Mutating an antibody Fv against a bacterial aspartic protease

The target is a bacterial clan AA aspartic protease, or possibly one domain of it. The site combines a surface of beta strands with neighboring helices and loops, and the binder is an antibody Fv, a pair of heavy and light variable domains.

Target sequence: MAGMGLVYAEIELVRGADVVLAQEGFIEPEQIRRCTVQALVDSGATMLAIPEIVRSQLELRKTREIEADLADGSSVSLDVVGPIEVRFQNRRTFVEAIVTPNSTTVLLGAIPMEGMDVLIDPKRQRLIVNPESPEIAKMMLM

Starting Fv: VH: QVQLVQSGAEVKKPGASVKVSCKAFGYTFTDHQMHWVRQAPGQGLEWVGWILPITGNTNYAQKFQGRVTMTRDTSISTAYMELSRLRSDDTAVYYCARGDITSSAFDIWGQGTMVTVSS VL: DIQMTQSPSSVSASVGDRVTIACRASESISELLNWYQQRPGKAPQLLIYAADNLASGVPSRFSGSGSGTDFTLTINSLQPEDFATYYCQQNFITPYTFGGGTKLEIK

Backbone model:
Amino acid sequence: MAGMGLVYAEIELVRGADVVLAQEGFIEPEQIRRCTVQALVDSGATMLAIPEIVRSQLELRKTREIEADLADGSSVSLDVVGPIEVRFQNRRTFVEAIVTPNSTTVLLGAIPMEGMDVLIDPKRQRLIVNPESPEIAKMMLM
Amino acid sequence: QVQLVQSGAEVKKPGASVKVSCKAFGYTFTDHQMHWVRQAPGQGLEWVGWILPITGNTNYAQKFQGRVTMTRDTSISTAYMELSRLRSDDTAVYYCARGDITSSAFDIWGQGTMVTVSS
Amino acid sequence: DIQMTQSPSSVSASVGDRVTIACRASESISELLNWYQQRPGKAPQLLIYAADNLASGVPSRFSGSGSGTDFTLTINSLQPEDFATYYCQQNFITPYTFGGGTKLEIK
């Protein structure tokens, strides 16, 4: 049943603070903390969401909290962590993520998808870079 | 027919380097990740890392970081894995394996390349 | 890293038997678990992906199940060609780790 109607994409998650430290010469590029995950592509979600194992592996620091409403009407406080550089194929973007302590899924939401200019191919049900601009991300500036 | 064909067996001394090639046939080389997996004699499978041929981006298991380099030549649909500063416990069969676009499971494997490191 | 533990390490069974092999992940990996078959002297072959999906050309006597941390591979009506070593693998998060393998011996 897995994969039926669901779109997964392999994405790289990079500790943004380490990217800056490497650029400034404080660490070597090989020391940049990163991992690759299978993420569920969910354009109905807003943010990148990560489980605790990803947060821990990247040693991501809390930047703030948000309140999330659950289906049963209750609320929980969730940590927001980052910055994270998300990479898919030749695309990348910097985002924050919510940490979902009761989930085991990485969710790739609309914010990182728009930042990378990627979309779901409806015919093949897989994440692709924007075919109208495959070499470089295209964004509207209004 | 989709297949991966690897270079032949290598015998090396400790401290040397080895470079294994993996040529892809029957599919668009740049559409799929290429993984490298090794298997010491009589032992299980160990993931070494992967390369994304379209960009050349790599991801290595931490134990190989600093000793492994994965590259590719898209003009001949060939991936390479180079392992340096060889030691006897690097003796293994080295496989390349294609990642499936949808599942990322390793759906096509090369025949394997035996690398023997002996003093 | 996610540790993958397979059990048993070996099993001996007769043609026609039903065999079940277990794989446990040290952290939840949802359904992102694959099974490979490796016959002696050959490269591994993909058997099952995403816990319960048969790879192309794999006989229906093979099935997989599980989610989270506990997974199983089942072979119904064991055949002589099923003599092999079976590996589970998580592909949720790098490094992509394999179980230690289960060697299936036909009596």
């Amino acid at each position: 049943m897995a994969g039926m109607g669901l779109v997964y994409a392999e994405i790289e998650l990079v500790r943004g603070a380490d990217v800056v430290l490497a650029q400034e010469g404080f660490i070597e590029p090989e020391q940049i903390r990163r991992c690759t995950v299978q993420a569920l592509v969910d354009s109905g979600a807003t943010m990148l969401a990560i489980p605790e194992i990803v947060r821990s592996q990247l040693e991501l620091r809390k930047t703030r909290e948000i309140e999330a409403d659950l289906a049963d009407g209750s609320s929980v406080s969730l940590d927001v962590v980052g910055p994270i550089e998300v990479r898919f194929q030749n695309r990348r973007t910097f985002v924050e993520a919510i940490v979902t302590p009761n989930s085991t899924t990485v969710l790739l939401g609309a914010i990182p998808m728009e930042g990378m200019d990627v979309l779901i191919d409806p015919k093949r049900q897989r994440l692709i870079v924007n075919p109208e601009s495959p070499e470089i991300a295209k964004m509207m500036l209004m | 027919q989709v297949q991966l064909v690897q270079s032949g067996a290598e015998v090396k001394k400790p401290g040397a380097s080895v470079k294994v090639s993996c040529k892809a046939f029957g599919y668009t080389f740049t559409d799929h990740q290429m993984h490298w997996v090794r298997q010491a004699p009589g032992q299980g499978l160990e993931w070494v890392g992967w390369i994304l041929p379209i960009t050349g981006n790599t991801n290595y298991a931490q134990k190989f970081q600093g000793r492994v380099t994965m590259t590719r030549d898209t003009s001949i649909s060939t991936a390479y894995m180079e392992l340096s500063r060889l030691r006897s416990d690097d003796t293994a069969v080295y496989y390349c394996a294609r990642g499936d676009i949808t599942s990322s499971a390793f759906d096509i494997w090369g025949q394997g390349t035996m690398v023997t490191v002996s003093s | 890293d996610i540790q993958m533990t397979q059990s048993p390490s070996s099993v001996s069974a007769s043609v026609g038997d039903r065999v079940t092999i277990a794989c446990r992940a040290s952290e939840s990996i949802s359904e992102l678990l694959n099974w490979y078959q490796q016959r002696p002297g050959k490269a591994p072959q993909l058997l099952i992906y995403a816990a319960d999906n048969l790879a192309s050309g794999v006989p229906s006597r093979f099935s997989g199940s599980g989610s989270g941390t506990d997974f199983t591979l089942t072979i119904n009506s064991l055949q002589p060609e099923d003599f092999a070593t079976y590996y589970c693998q998580q592909n949720f998060i790098t490094p992509y780790t394999f179980g230690g393998g289960t060697k299936l011996e036909i009596k």

Binder residues carry H: or L: for the heavy or light chain, and target residues have no prefix. Numbering runs sequentially along each chain. Every structure and outcome here is a computed view of the interface, with no lab measurement behind it.

In the starting model, CDR-L3 lies along a target strand, with L:F92 and L:T94 making backbone hydrogen bonds to Q38 and T36. Between them, L:I93 nestles against C35, V37, V54 and Q57. CDR-L1 reaches Y8 and T104, CDR-H2 meets T36, Q89 and N90, and CDR-H3 touches Q38 and R126. Both H:Q33 and L:Y96 hydrogen-bond to E10. Each trial is built on and compared with the running best, initially this design.

The first trial is H:I54L, in CDR-H2. Provided this mutation is present, the binder's hold on the target is predicted to tighten. The isoleucine has no consistent partner, whereas leucine rests against the loop residues Q89 and N90, and H:W50 gains a hydrogen bond to T36. Leucine is the same size but branches farther from the backbone, which may put its bulk within reach of the loop. The mutation is carried forward.

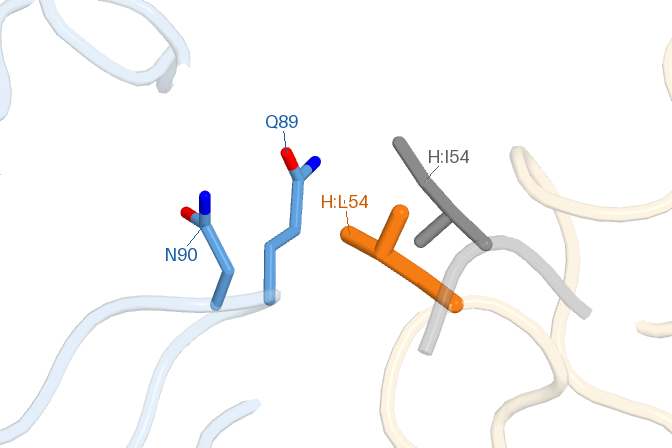
H:I54L beside Q89 and N90, with the old side chain in gray, the new one in orange and target residues in blue. These views use one predicted model apiece and draw its polar contacts as dashes; some don't hold up in repeat predictions, and the text doesn't count them.

The short version for H:S104V, in CDR-H3: worse predicted binding. The serine, which starts out bonded to Q38, hydrogen-bonds to E10 in the running best. Valine only grazes Q38, while H:W50 loses its grip on T36 and L:I93 parts from Q57. A small hydroxyl probably suits the acidic E10 better than a nonpolar branch does.

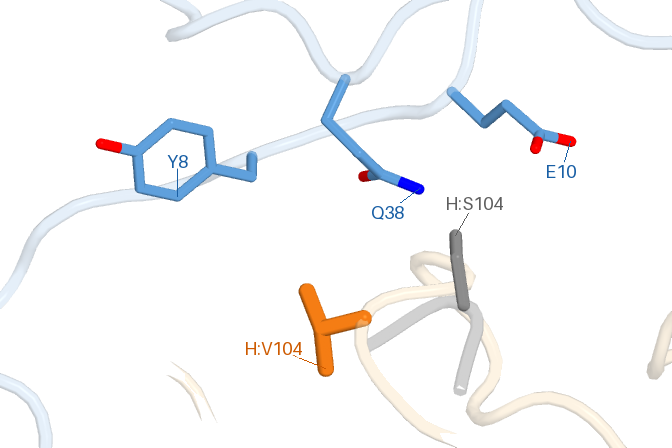
H:S104V with target residues Y8, E10 and Q38.

The H:W50N+L:S30H variant brings no predicted gain or loss, so the running best stands. In CDR-H2, asparagine gives up the tryptophan's packing against E12 and T36 and its hydrogen bond to T36. In CDR-L1, histidine turns a faint touch on T104 and T105 into packing and hydrogen bonds. L:I93 also loses Q57. The gains and losses may cancel, or neither mutation may matter much.

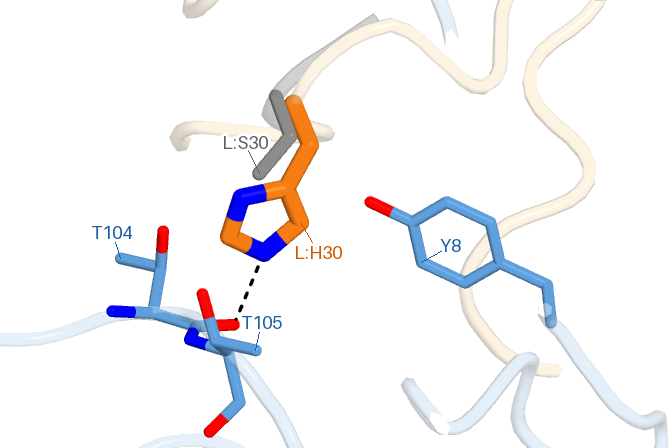
L:S30H with target residues Y8, T104 and T105.

Here's the takeaway for H:L52F+L:S28R: predicted binding deteriorates. Phenylalanine keeps the leucine's contact with Q89, but its CDR-H2 neighbor H:L54 loses that residue, and H:W50 trades T36 for E10. In CDR-L1, arginine still leans on T104 but lacks the serine's hydrogen bond. Crowding by the larger ring and the missing bond are both plausible causes, and this trial cannot separate them.

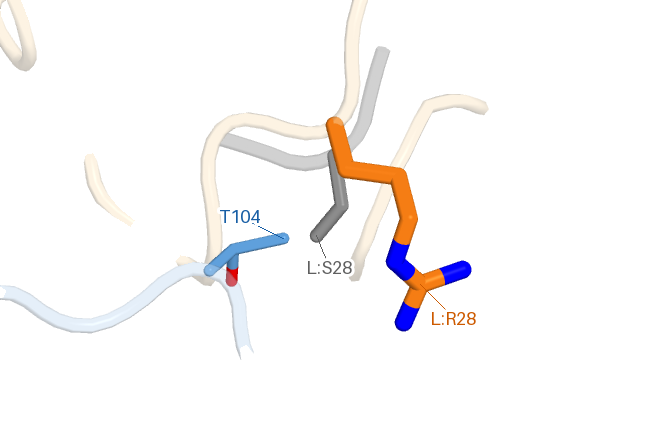
L:S28R with target residue T104.

With H:L54T, modelled binding deteriorates versus the running best. Threonine does not maintain the leucine's contacts with Q89 and N90. Like the original isoleucine, it branches right next to the backbone, so both results suggest that this spot rewards the shape and reach of leucine.

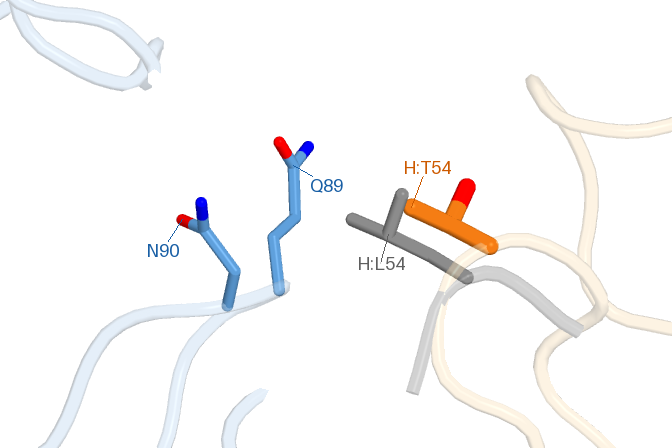
H:L54T with target residues Q89 and N90.

Put in L:N53R+L:N91E, and the binder's hold is expected to loosen sharply. Beforehand, L:N53 in CDR-L2 brushes A2, and L:N91 in CDR-L3 brushes Q38. Afterward the binder cannot be placed reliably, so there are no new contacts to interpret. A charge beside the strand-pairing part of CDR-L3 could be costly to bury, but either mutation might be responsible.

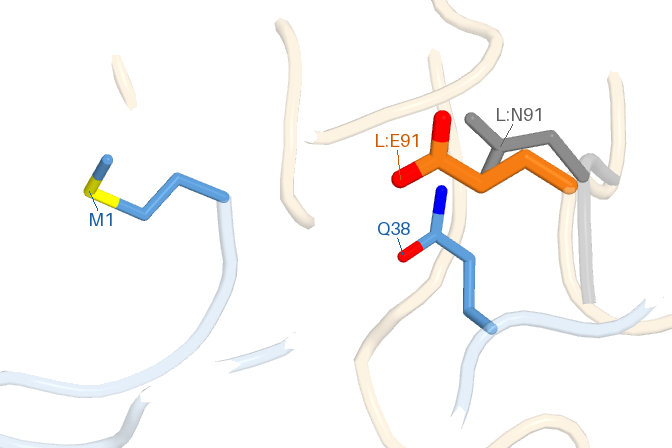
L:N91E with target residues M1 and Q38.

The short version for L:L32V, in CDR-L1: binding is predicted to weaken. Leucine lies against both Y8 and Q38, while the shorter valine keeps only Q38. Nearby, L:F92 loses V106, although L:I93 picks up I53. The extra length of leucine seems useful for covering the aromatic Y8.

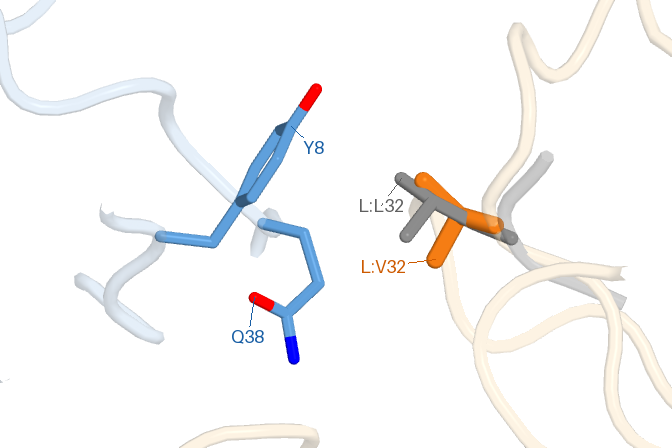
L:L32V with target residues Y8 and Q38.

The H:I101T variant comes out about even in predicted binding and is not kept. At this CDR-H3 position, isoleucine presses against R126 and threonine hydrogen-bonds to it instead. Arginine offers both a hydrocarbon stem and a polar tip, so one kind of contact may substitute for the other.

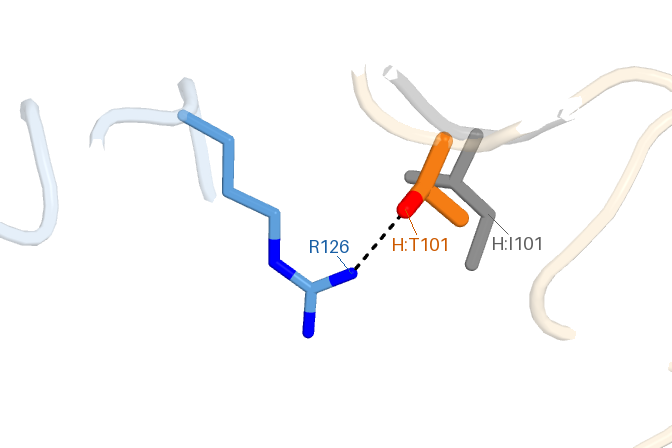
H:I101T with target residue R126.

Here's the takeaway for L:P95W: computed binding deteriorates severely. The proline makes only glancing contact with Q57, yet with tryptophan there is no dependable model of the complex. Proline restricts the backbone, and this one directly follows the CDR-L3 residues that pair with the target strand. It probably holds that loop in shape, though the bulk of tryptophan could also be the problem.

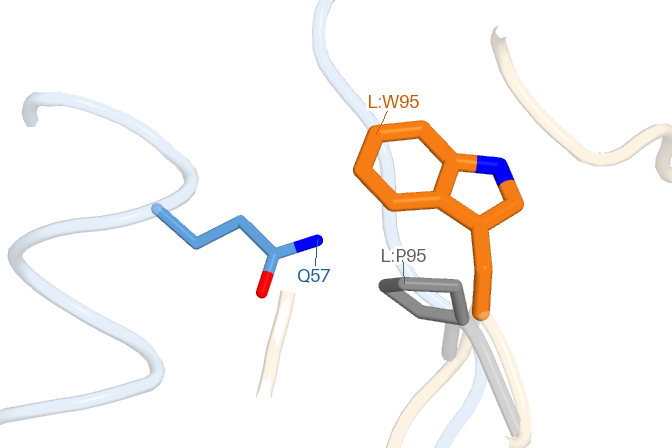
L:P95W with target residue Q57.

With L:N53E, predicted binding falls below the running best. Glutamate skims A2 and G3 where asparagine skims only A2, and L:I93 loses Q57. The new charge finds no evident partner near the target's N-terminus, but such light contacts do not really explain the decline.

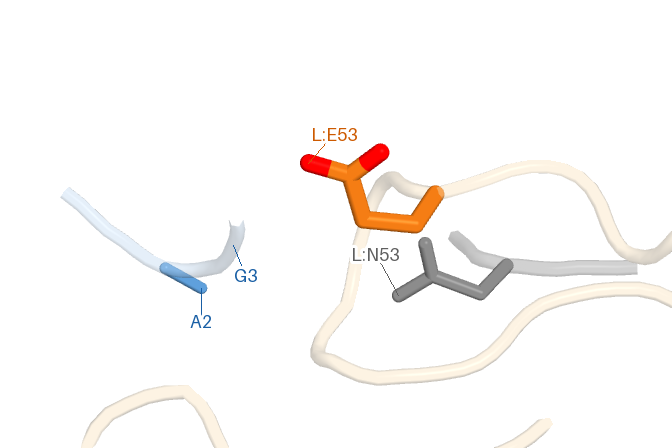
L:N53E with target residues A2 and G3.

Provided H:W50T is the only change, the binder's hold is expected to stay about the same, and the running best keeps its tryptophan. Threonine abandons the packing on E12 and T36 and the hydrogen bond to T36. Those contacts apparently contribute less than their appearance suggests, which also fits the neutral trial containing H:W50N.

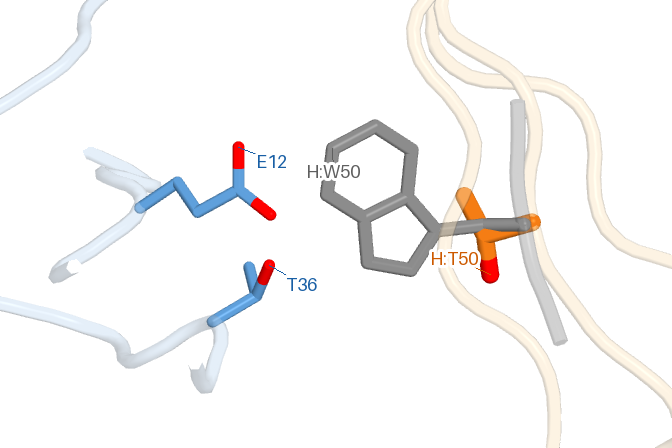
H:W50T with target residues E12 and T36.

The short version for H:D31E, in CDR-H1: better predicted binding. Aspartate has no lasting contact with the target, while glutamate, with the same charge and one more carbon, just reaches Q89. The added length may help, although so faint a touch is a thin explanation. The mutation joins H:I54L in the running best.

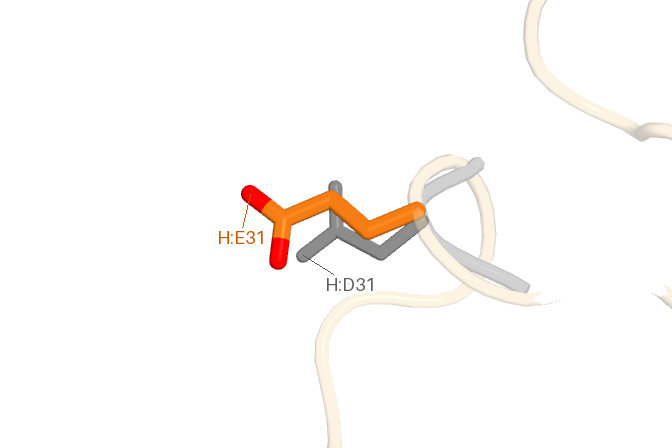
H:D31E, with no target residue close enough to be drawn.

The H:S103T variant shows neither gain nor loss in predicted binding and is left behind. Serine and threonine both hydrogen-bond to Q38 through the CDR-H3 backbone, which probably explains why an added methyl group matters little. L:I93 loses Q57 here too, so that loss alone need not signal a drop in predicted binding.

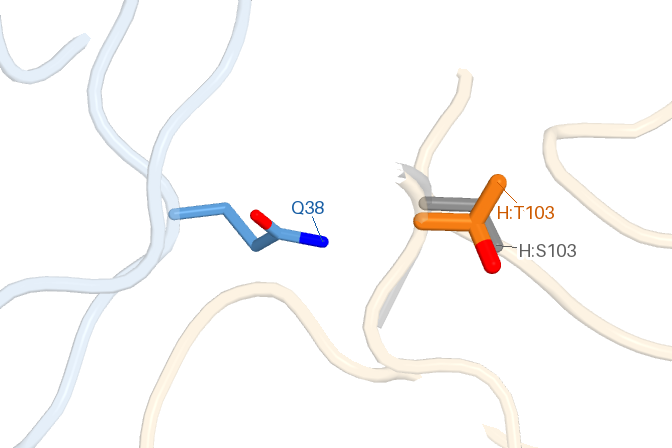
H:S103T with target residue Q38.

Here's the takeaway for H:Q33L+H:I101K: predicted binding improves, and both mutations are kept. In CDR-H1, leucine replaces the glutamine's hydrogen bond to E10 with packing. In CDR-H3, lysine lies against R126 as isoleucine does, but brings like charges close together, which is normally unfavorable. Elsewhere, H:N57 gains a hydrogen bond to E12, and L:N91 bonds to Q38 through both backbone and side chain. A better overall fit may outweigh the repulsion, but neither mutation can be credited alone.

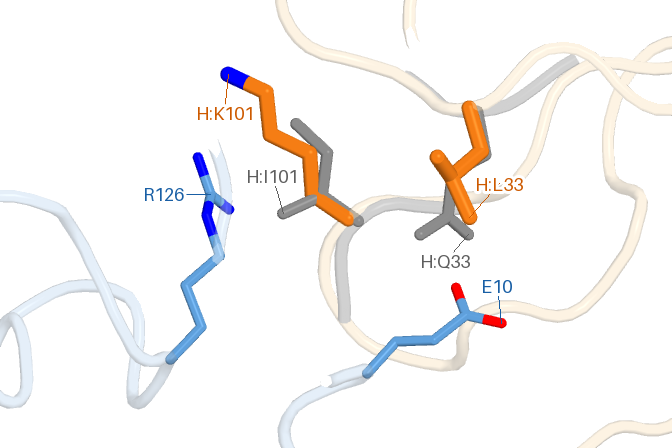
H:Q33L+H:I101K with target residues E10 and R126.

The overall best design is therefore H:D31E+H:Q33L+H:I54L+H:I101K, with the light chain unchanged. It is predicted to bind far better than the starting Fv, and its interface is modelled with confidence.

Final Fv: VH: QVQLVQSGAEVKKPGASVKVSCKAFGYTFTEHLMHWVRQAPGQGLEWVGWILPLTGNTNYAQKFQGRVTMTRDTSISTAYMELSRLRSDDTAVYYCARGDKTSSAFDIWGQGTMVTVSS VL: DIQMTQSPSSVSASVGDRVTIACRASESISELLNWYQQRPGKAPQLLIYAADNLASGVPSRFSGSGSGTDFTLTINSLQPEDFATYYCQQNFITPYTFGGGTKLEIK

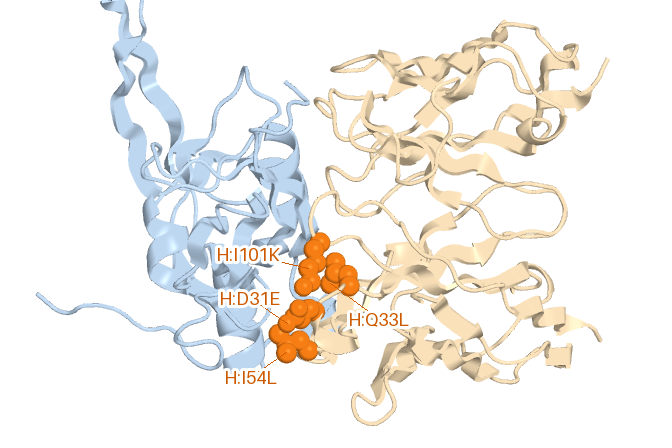
The whole final complex, with the target in pale blue, the binder in pale orange and side chains that differ from the start as orange spheres.

For this target, the predictions favor a binder whose CDR-L3 pairs backbone to backbone with T36 and Q38, while the hydrophobic L:F92 and L:I93 cover the patch around V37, I53, V54 and V106. Around that core, they favor leucine at H:54 to reach Q89 and N90, leucine at L:32 to span Y8 and Q38, and a small hydrogen-bond donor at H:104 facing E10. Glutamate is preferred to aspartate at H:31, and H:L33 and H:K101 are supported as a pair. There is room for variation at H:50, H:101 and H:103, each of which tolerates threonine.

The predictions argue against side chains that branch next to the backbone at H:54, H:104 and L:32, against glutamate at L:53, and against the combination H:L52F+L:S28R. The largest predicted losses come from L:P95W and L:N53R+L:N91E. Both alter a residue flanking the strand-pairing stretch of CDR-L3, which suggests keeping the proline and the neutral asparagine that frame it.